The problem at this site on PhoB, the phosphate regulon transcriptional regulatory protein of Nitrospira sp., is that greasy and polar groups lie side by side. Aliphatic and aromatic side chains share helices and a loop with histidines, charged residues and exposed backbone, so a binder has to cover nonpolar surface without leaving buried polar atoms unpaired.

Target sequence: MDLTCHEVLVNGHAVDLTPREFQILKQFLESPRRVFSRQEMFNRVWGEGYALEEHALDVHIHSLRQKIEQNPASPTCLLTVRGVGYKLRG

Starting minibinder, 92 residues: NNMSPEEKRDQAIKNILYKKIFNLFDDIEALVIEIVAKDPKKRKALRKLFRKVVSIASKVIKALKSKSATIKFLLKAIKDLKELKEKVEALQ

Here is the predicted structure of the unmutated complex.
Amino acid sequence: MDLTCHEVLVNGHAVDLTPREFQILKQFLESPRRVFSRQEMFNRVWGEGYALEEHALDVHIHSLRQKIEQNPASPTCLLTVRGVGYKLRG
Amino acid sequence: NNMSPEEKRDQAIKNILYKKIFNLFDDIEALVIEIVAKDPKKRKALRKLFRKVVSIASKVIKALKSKSATIKFLLKAIKDLKELKEKVEALQ
Repeated sequence: MDLTCHEVLVNGHAVDLTPREFQILKQFLESPRRVFSRQEMFNRVWGEGYALEEHALDVHIHSLRQKIEQNPASPTCLLTVRGVGYKLRG
Repeated sequence: NNMSPEEKRDQAIKNILYKKIFNLFDDIEALVIEIVAKDPKKRKALRKLFRKVVSIASKVIKALKSKSATIKFLLKAIKDLKELKEKVEALQ
């Protein structure tokens, strides 16, 4: 997976991310190997006070995995850390 | 692989319906955020509606992962999301 600040390339192919998906992925890339809780990611991307339902992040993670994982059912890049949140493999 | 032509058509239909569902989710989320930003006193009502939106999307994802989603199930999810979108729009 090859990601850049101005283009999103997965294995040399451009991937269309929604603005929200791009912002989520940007947070992971700016803090490599960090595990983000749902609340932390929500605060960074949506802003404090806008977290109406934190599990909305799970829907966005699913959509991201469909776009960036070779096998979304067995993710190897965007990982769940059970009981904690999500991280990008670094 | 071993899929019949009818099974391939059904899967193609399901893929279109999944895309509609996640597009609806994104549209509703953006609208909810915009309304709350303009009128914070509506946050509680919008939170109640948006929790239902997330619940529907989560059930769709679960059915996707378990390969148990039917076309009927996905069409109902779309109908329910459209009704929730209308309720959110009424709060604009």

All structures and all changes in binding described here come from computation, not experiment. Binder helix 1 lies against target W46, Y50, L52, A56, V59, H60 and H62, while helix 2 runs from the target's G49–E53 loop to H62. Every mutation is in the binder, and each design is built on and compared with the baseline, the best design so far.

The first design combines S58L and L75N. S58, on helix 2, only grazes target V59, and L75, on helix 3, has no steady target contact. The pair is predicted to strengthen binding and becomes the baseline. L58 rests against V59 while N75 stays out of the interface, so added nonpolar contact is the likely reason, though the two are not tested separately.

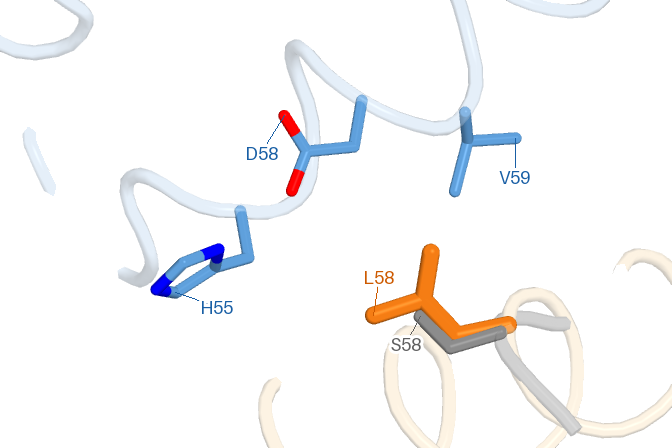
S58L beside target H55, D58 and V59, with the old side chain gray, the new one orange and target residues blue. The close-ups each come from a single predicted structure, whose polar contacts are dashed; the text follows the consensus of the predictions, so the two can differ.

A37I changes a helix 1 residue that touches target Y50, and V54T a helix 2 residue that sits against target E53, H55 and A56. The mutations are predicted to be tolerated, and the baseline stays. Both new side chains keep the same partners. Threonine has nearly the shape of valine, which probably matters more here than its hydroxyl.

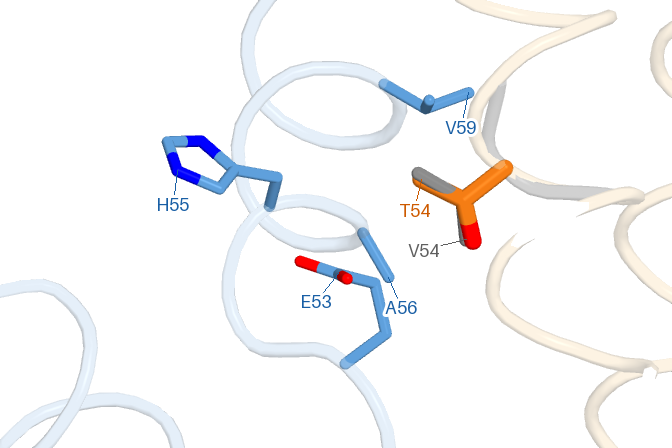
V54T with target E53, H55, A56 and V59.

I33T and V54A shrink the residue lying on target W46 and the one against target E53, H55 and A56. This design ranks lower. T33 only brushes target R20, A54 barely reaches E53, and binder A37 loses target Y50. Both mutations seem to give up packing with nothing in return.

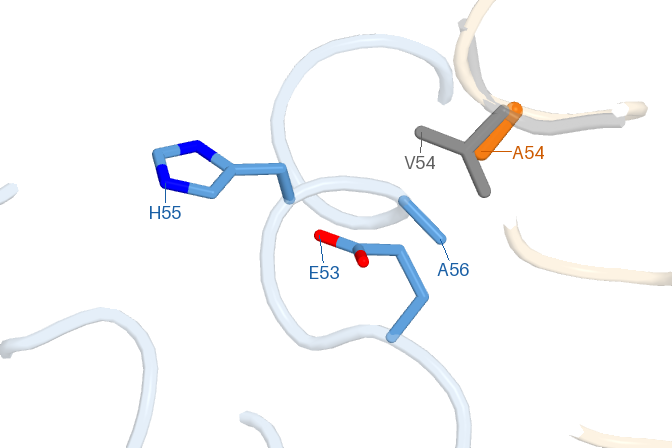
V54A with target E53, H55 and A56.

R43Y and R47M replace two helix 2 arginines that lie along target L52; R43 also hydrogen bonds to the backbone of target G49 and A51. Together they are predicted to weaken binding. M47 still meets L52, but Y43 makes only slight contact with A51. The lost backbone bonds are a plausible cause, since a rigid ring cannot reach carbonyls as arginine does.

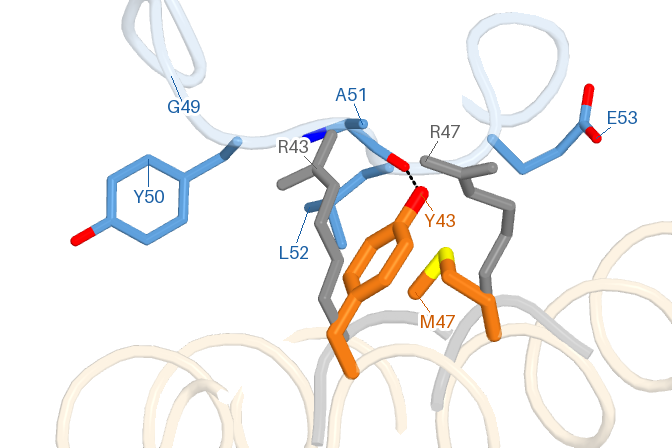
R43Y and R47M with the target loop from G49 to E53.

F22W and A57H enlarge two residues, one on each interface helix, that touch target V59. The ranking hardly moves, and neither is kept. Both rings meet V59 and W22 also reaches target S63, but binder I61 loses V59. The extra bulk may simply redistribute contact.

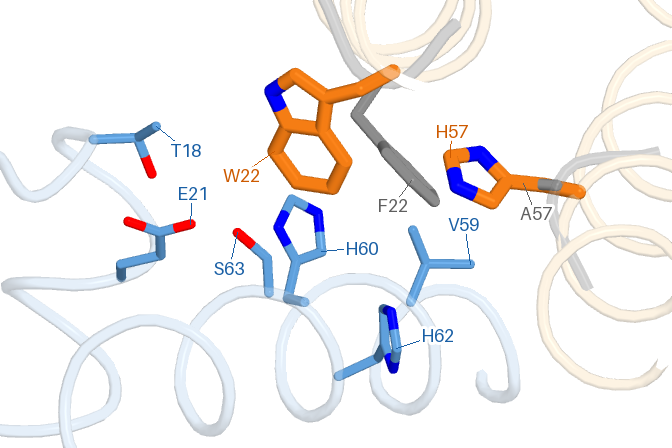
F22W and A57H with target T18, E21, V59, H60, H62 and S63.

Next come E29Y and L64I. E29, on helix 1, lies against target W46 and H60 and hydrogen bonds to both, while L64, on helix 2, just skims target H62. The design is predicted to be severely damaging. Y29 contacts target F42, W46 and A56 but makes neither bond, and binder R43, R47 and R51 each lose a contact with the loop. I64 behaves much as leucine does, so the likelier cause is a bulky ring displacing a well-paired carboxylate.

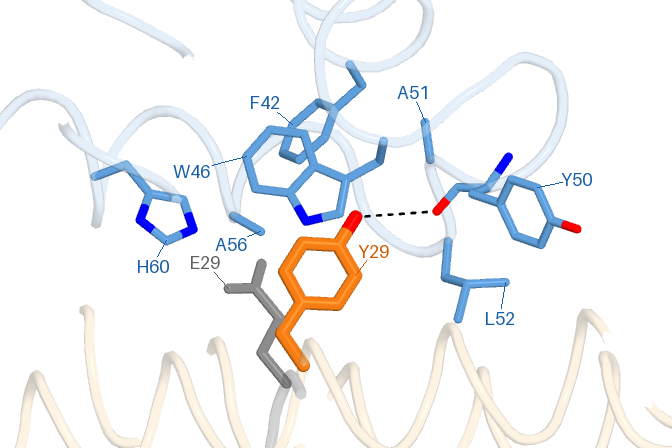
E29Y with target F42, W46, Y50, A51, L52, A56 and H60.

F25Y adds a hydroxyl to the helix 1 ring that covers target A56, V59 and H60, and E29R reverses the charge that pairs with target W46 and H60. The result ranks far lower, and the binder can no longer be placed reliably. There are no contacts to interpret, but arginine cannot accept hydrogen bonds as glutamate does, and the hydroxyl may be hard to bury.

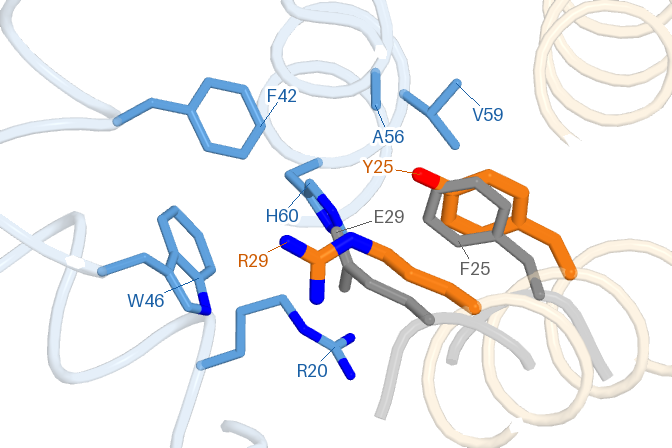
E29R and F25Y with target R20, F42, W46, A56, V59 and H60.

F25N puts a small amide in place of that same ring over target A56, V59 and H60, while R47I shortens a side chain lying on target L52. Predicted binding diminishes sharply, with no trustworthy model of the complex. Losing nonpolar cover at position 25 is a reasonable suspect, although R47I may contribute.

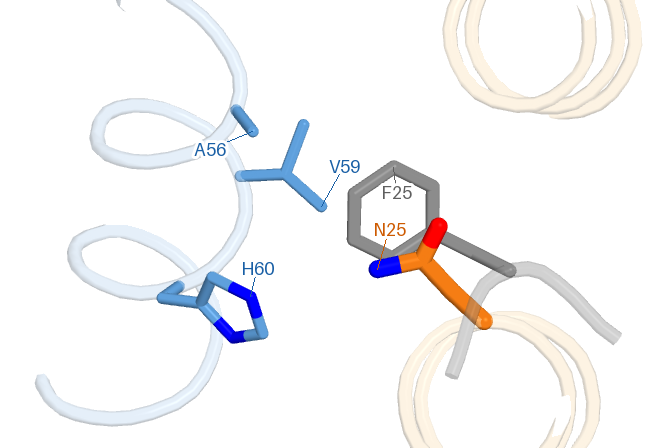
F25N, laid onto the baseline's pose, with target A56, V59 and H60.

F50L and L58F swap side chains along helix 2, where F50 contacts target E53 and A56 and L58 contacts target V59. The exchange is predicted to be damaging. L50 trades A56 for target L52, which binder V32 loses, and F58 spreads over target H55, D58 and V59. Binder K19, F22 and D26 also gain contacts, with target D16, S63 and T18 respectively. The contacts do not readily explain the drop.

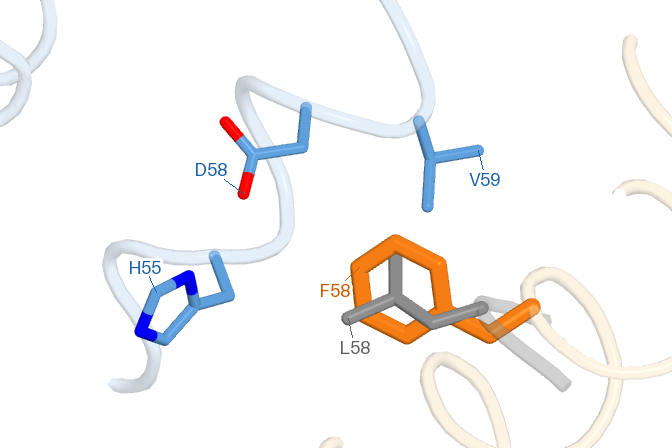
L58F with target H55, D58 and V59.

F22R and L58R put arginines at two nonpolar positions touching target V59. Predicted binding is essentially unchanged, so the baseline stands. R22 keeps that contact and hydrogen bonds to the V59 backbone and to target H60 and S63. R58 lies on target H55 and forms a salt bridge with target D58. These gains may be offset elsewhere: binder E29 loses its packing against H60, binder R43 loses its bond to target A51, and binder K65 nears the like charge of target R65.

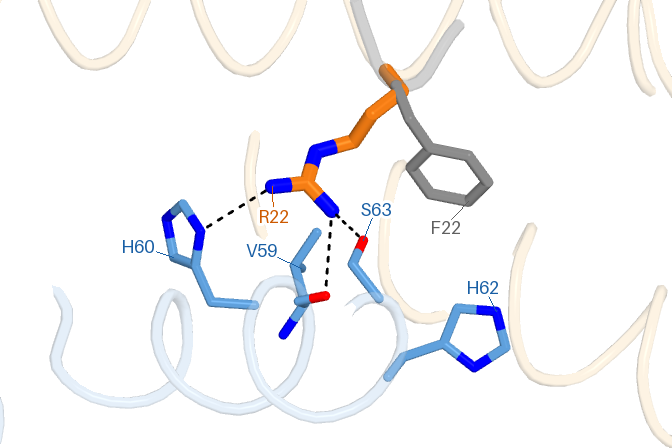
F22R with target V59, H60, H62 and S63.

R47F and R51N remove the arginine on target L52 and the one that forms a salt bridge with target E53. This pair ranks below the baseline. F47 covers target Y50, A51 and L52, but N51 scarcely reaches E53. Binder I33 and F50 take up contact with L52 as V32 and R43 lose it, and R43 also loses its A51 bond. The new packing apparently does not repay the lost polar interactions.

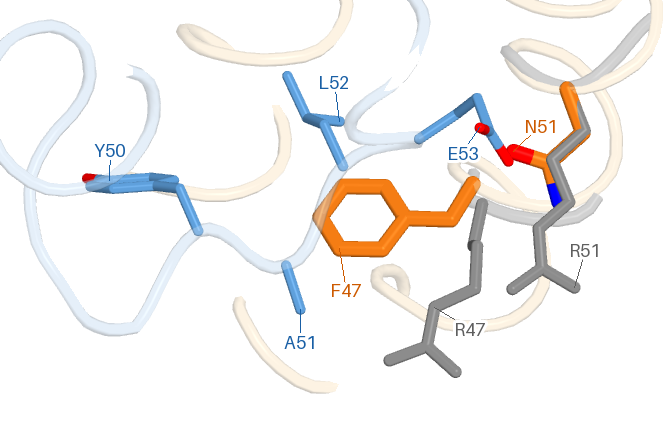
R47F and R51N with target Y50, A51, L52 and E53.

E29F replaces the hydrogen-bond partner of target W46 and H60, alongside V54T at the contact with target E53, H55 and A56. The design is predicted to weaken binding greatly, and its position on the target is uncertain. V54T is tolerated alongside A37I, which points to E29F: a phenyl ring supplies neither of the carboxylate's bonds.

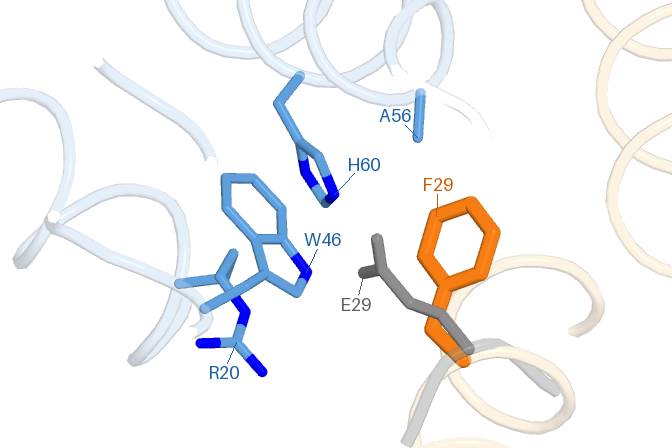
E29F, laid onto the baseline's pose, with target R20, W46, A56 and H60.

R43A trims the arginine that bonds to the backbone of target G49 and A51, and V54I adds a carbon against target E53, H55 and A56. Binding is predicted to diminish. A43 has no lasting target contact and binder A37 loses target Y50, while I54 keeps all of valine's partners. As with R43Y, releasing the loop backbone is the more likely cause.

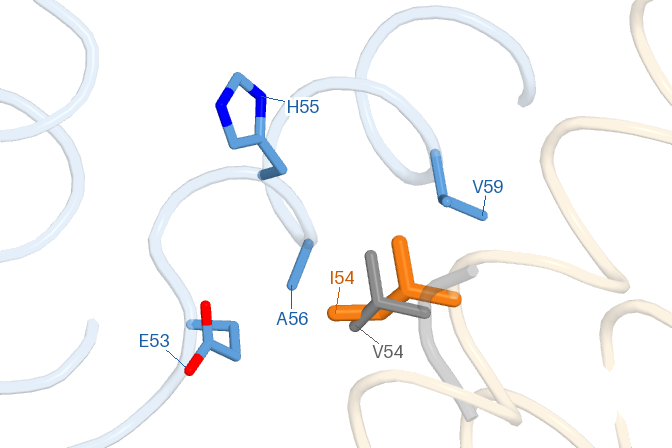
V54I with target E53, H55, A56 and V59.

R47M returns at the contact with target L52, now with V54K in the spot against target E53, H55 and A56. This design falls far down the ranking and yields no dependable bound structure. The other R47M design keeps its place on the target, so suspicion falls on K54, perhaps too long and charged for this space despite the nearby E53.

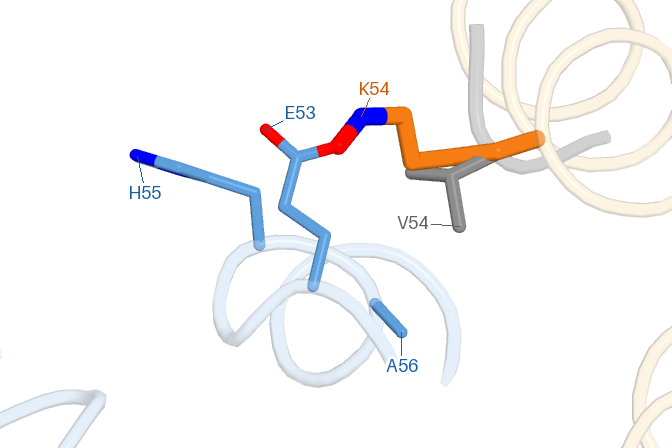
V54K with target E53, H55 and A56.

E29D shortens the acid bonded to target W46 and H60, and K65R changes a helix 2 residue that grazes target H62. Both are predicted to be tolerated as a pair, without replacing the baseline. D29 keeps the two hydrogen bonds and adds a salt bridge to target R20, suggesting that the carboxylate matters more than chain length. Like charges may offset any gain, as binder R65 approaches target R65 and binder D26 approaches target E21.

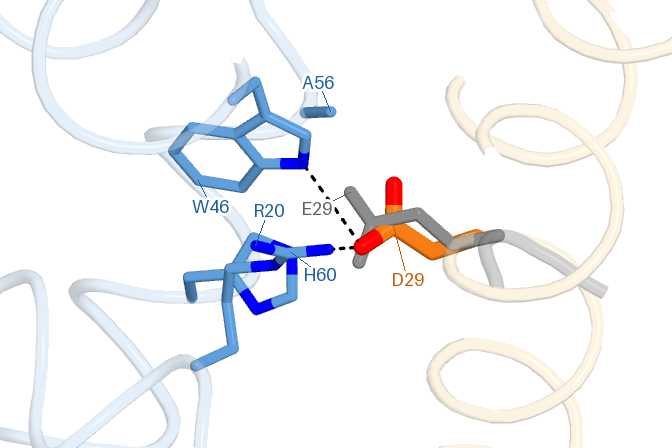
E29D with target R20, W46, A56 and H60.

I33D and L64S make polar residues of the isoleucine on target W46 and the leucine skimming target H62. The design ranks level with the baseline and is not carried forward. D33 forms a salt bridge with target R20, S64 has no steady contact, and binder A37 loses target Y50. The ion pair may make up for leaving W46, something threonine cannot offer.

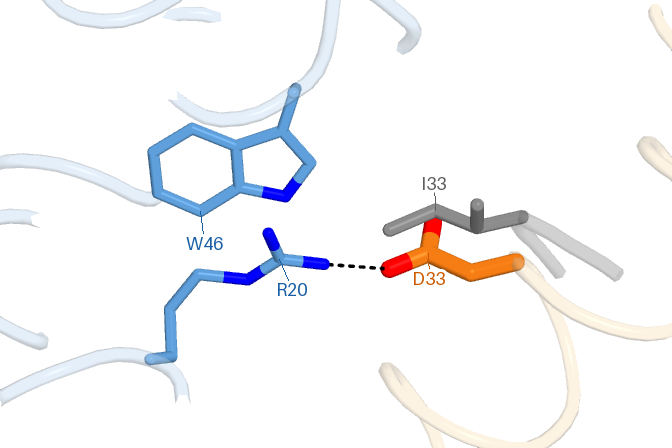
I33D with target R20 and W46.

A57M and L64Y enlarge two helix 2 residues, one touching target V59 and the other barely meeting target H62. The combination is predicted to be advantageous and becomes the baseline. M57 stays on V59, while Y64 lies against target H62 and Q66 and hydrogen bonds to Q66. Binder L58 loses V59, and binder K65 nears target R65. Tyrosine's extension of the interface is an appealing explanation, but M57 may share the credit.

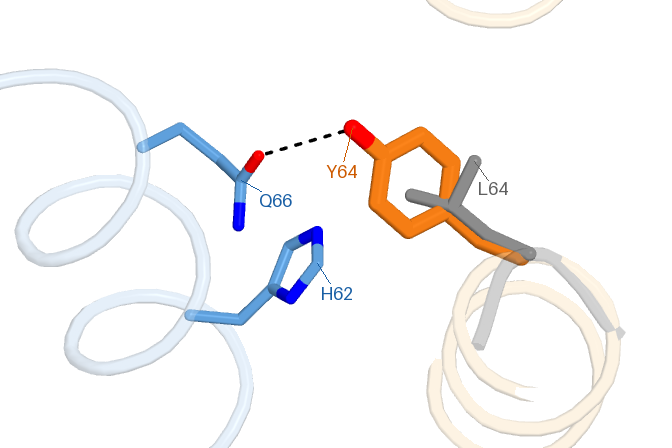
L64Y with target H62 and Q66.

D26N neutralizes a helix 1 acid that lightly touches target T18 and H60. R43K changes the arginine that, in this baseline, lies on target L52 and bonds to the backbone of target G49. The effect on predicted binding is negligible, and the baseline is retained. Both residues keep their contacts, so lysine appears to supply the reach and hydrogen-bond donor that position 43 needs.

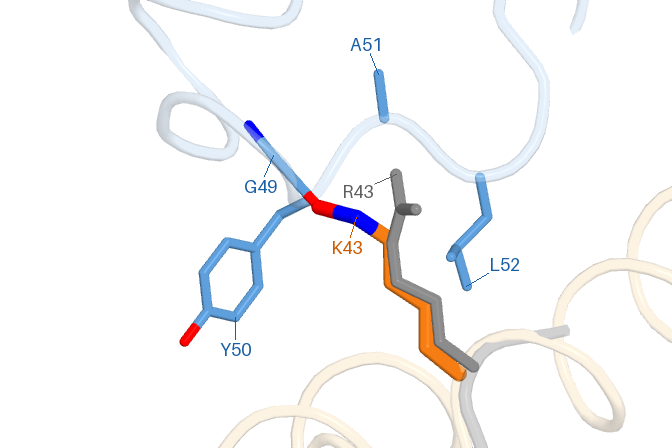
R43K with target G49, Y50, A51 and L52.

The best design overall carries A57M, S58L, L64Y and L75N. It ranks higher than the start, and its interface is modelled with confidence.

Final sequence: NNMSPEEKRDQAIKNILYKKIFNLFDDIEALVIEIVAKDPKKRKALRKLFRKVVSIMLKVIKAYKSKSATIKFLNKAIKDLKELKEKVEALQ

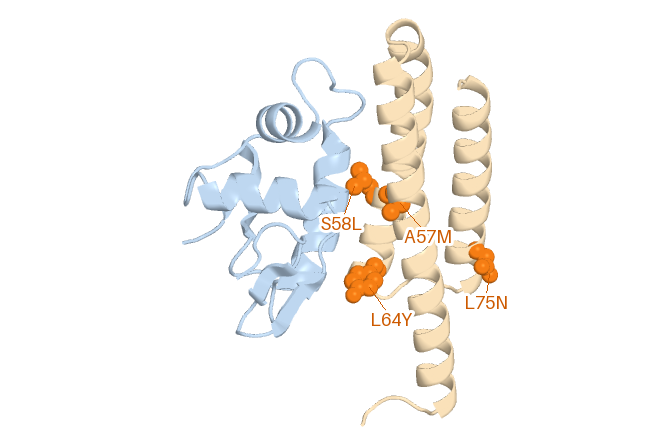
The final complex, with the target pale blue, the binder pale orange and side chains that differ from the start as orange spheres.

The predictions favor a binder with a carboxylate at position 29, glutamate or aspartate, to hydrogen bond with target W46 and H60. Beside it, they favor keeping F25 over target A56, V59 and H60. At the target's loop, they favor arginine or lysine at binder position 43 for the G49 backbone, with R47 on target L52, F50 on target A56 and R51 paired with target E53. Binder position 54 suits a compact branched residue such as valine or threonine.

Predicted gains come with larger residues along helix 2: L58, then M57 with Y64, facing target V59, H62 and Q66. Binder positions 22, 33 and 58 can take charged residues that find polar partners, though with no predicted benefit. The predictions argue against aromatic or positive residues at 29, polar replacements at 25, lysine or alanine at 54, and losing the long cationic side chain at 43. Because every mutation is tested with a partner, these single-position preferences remain inferences.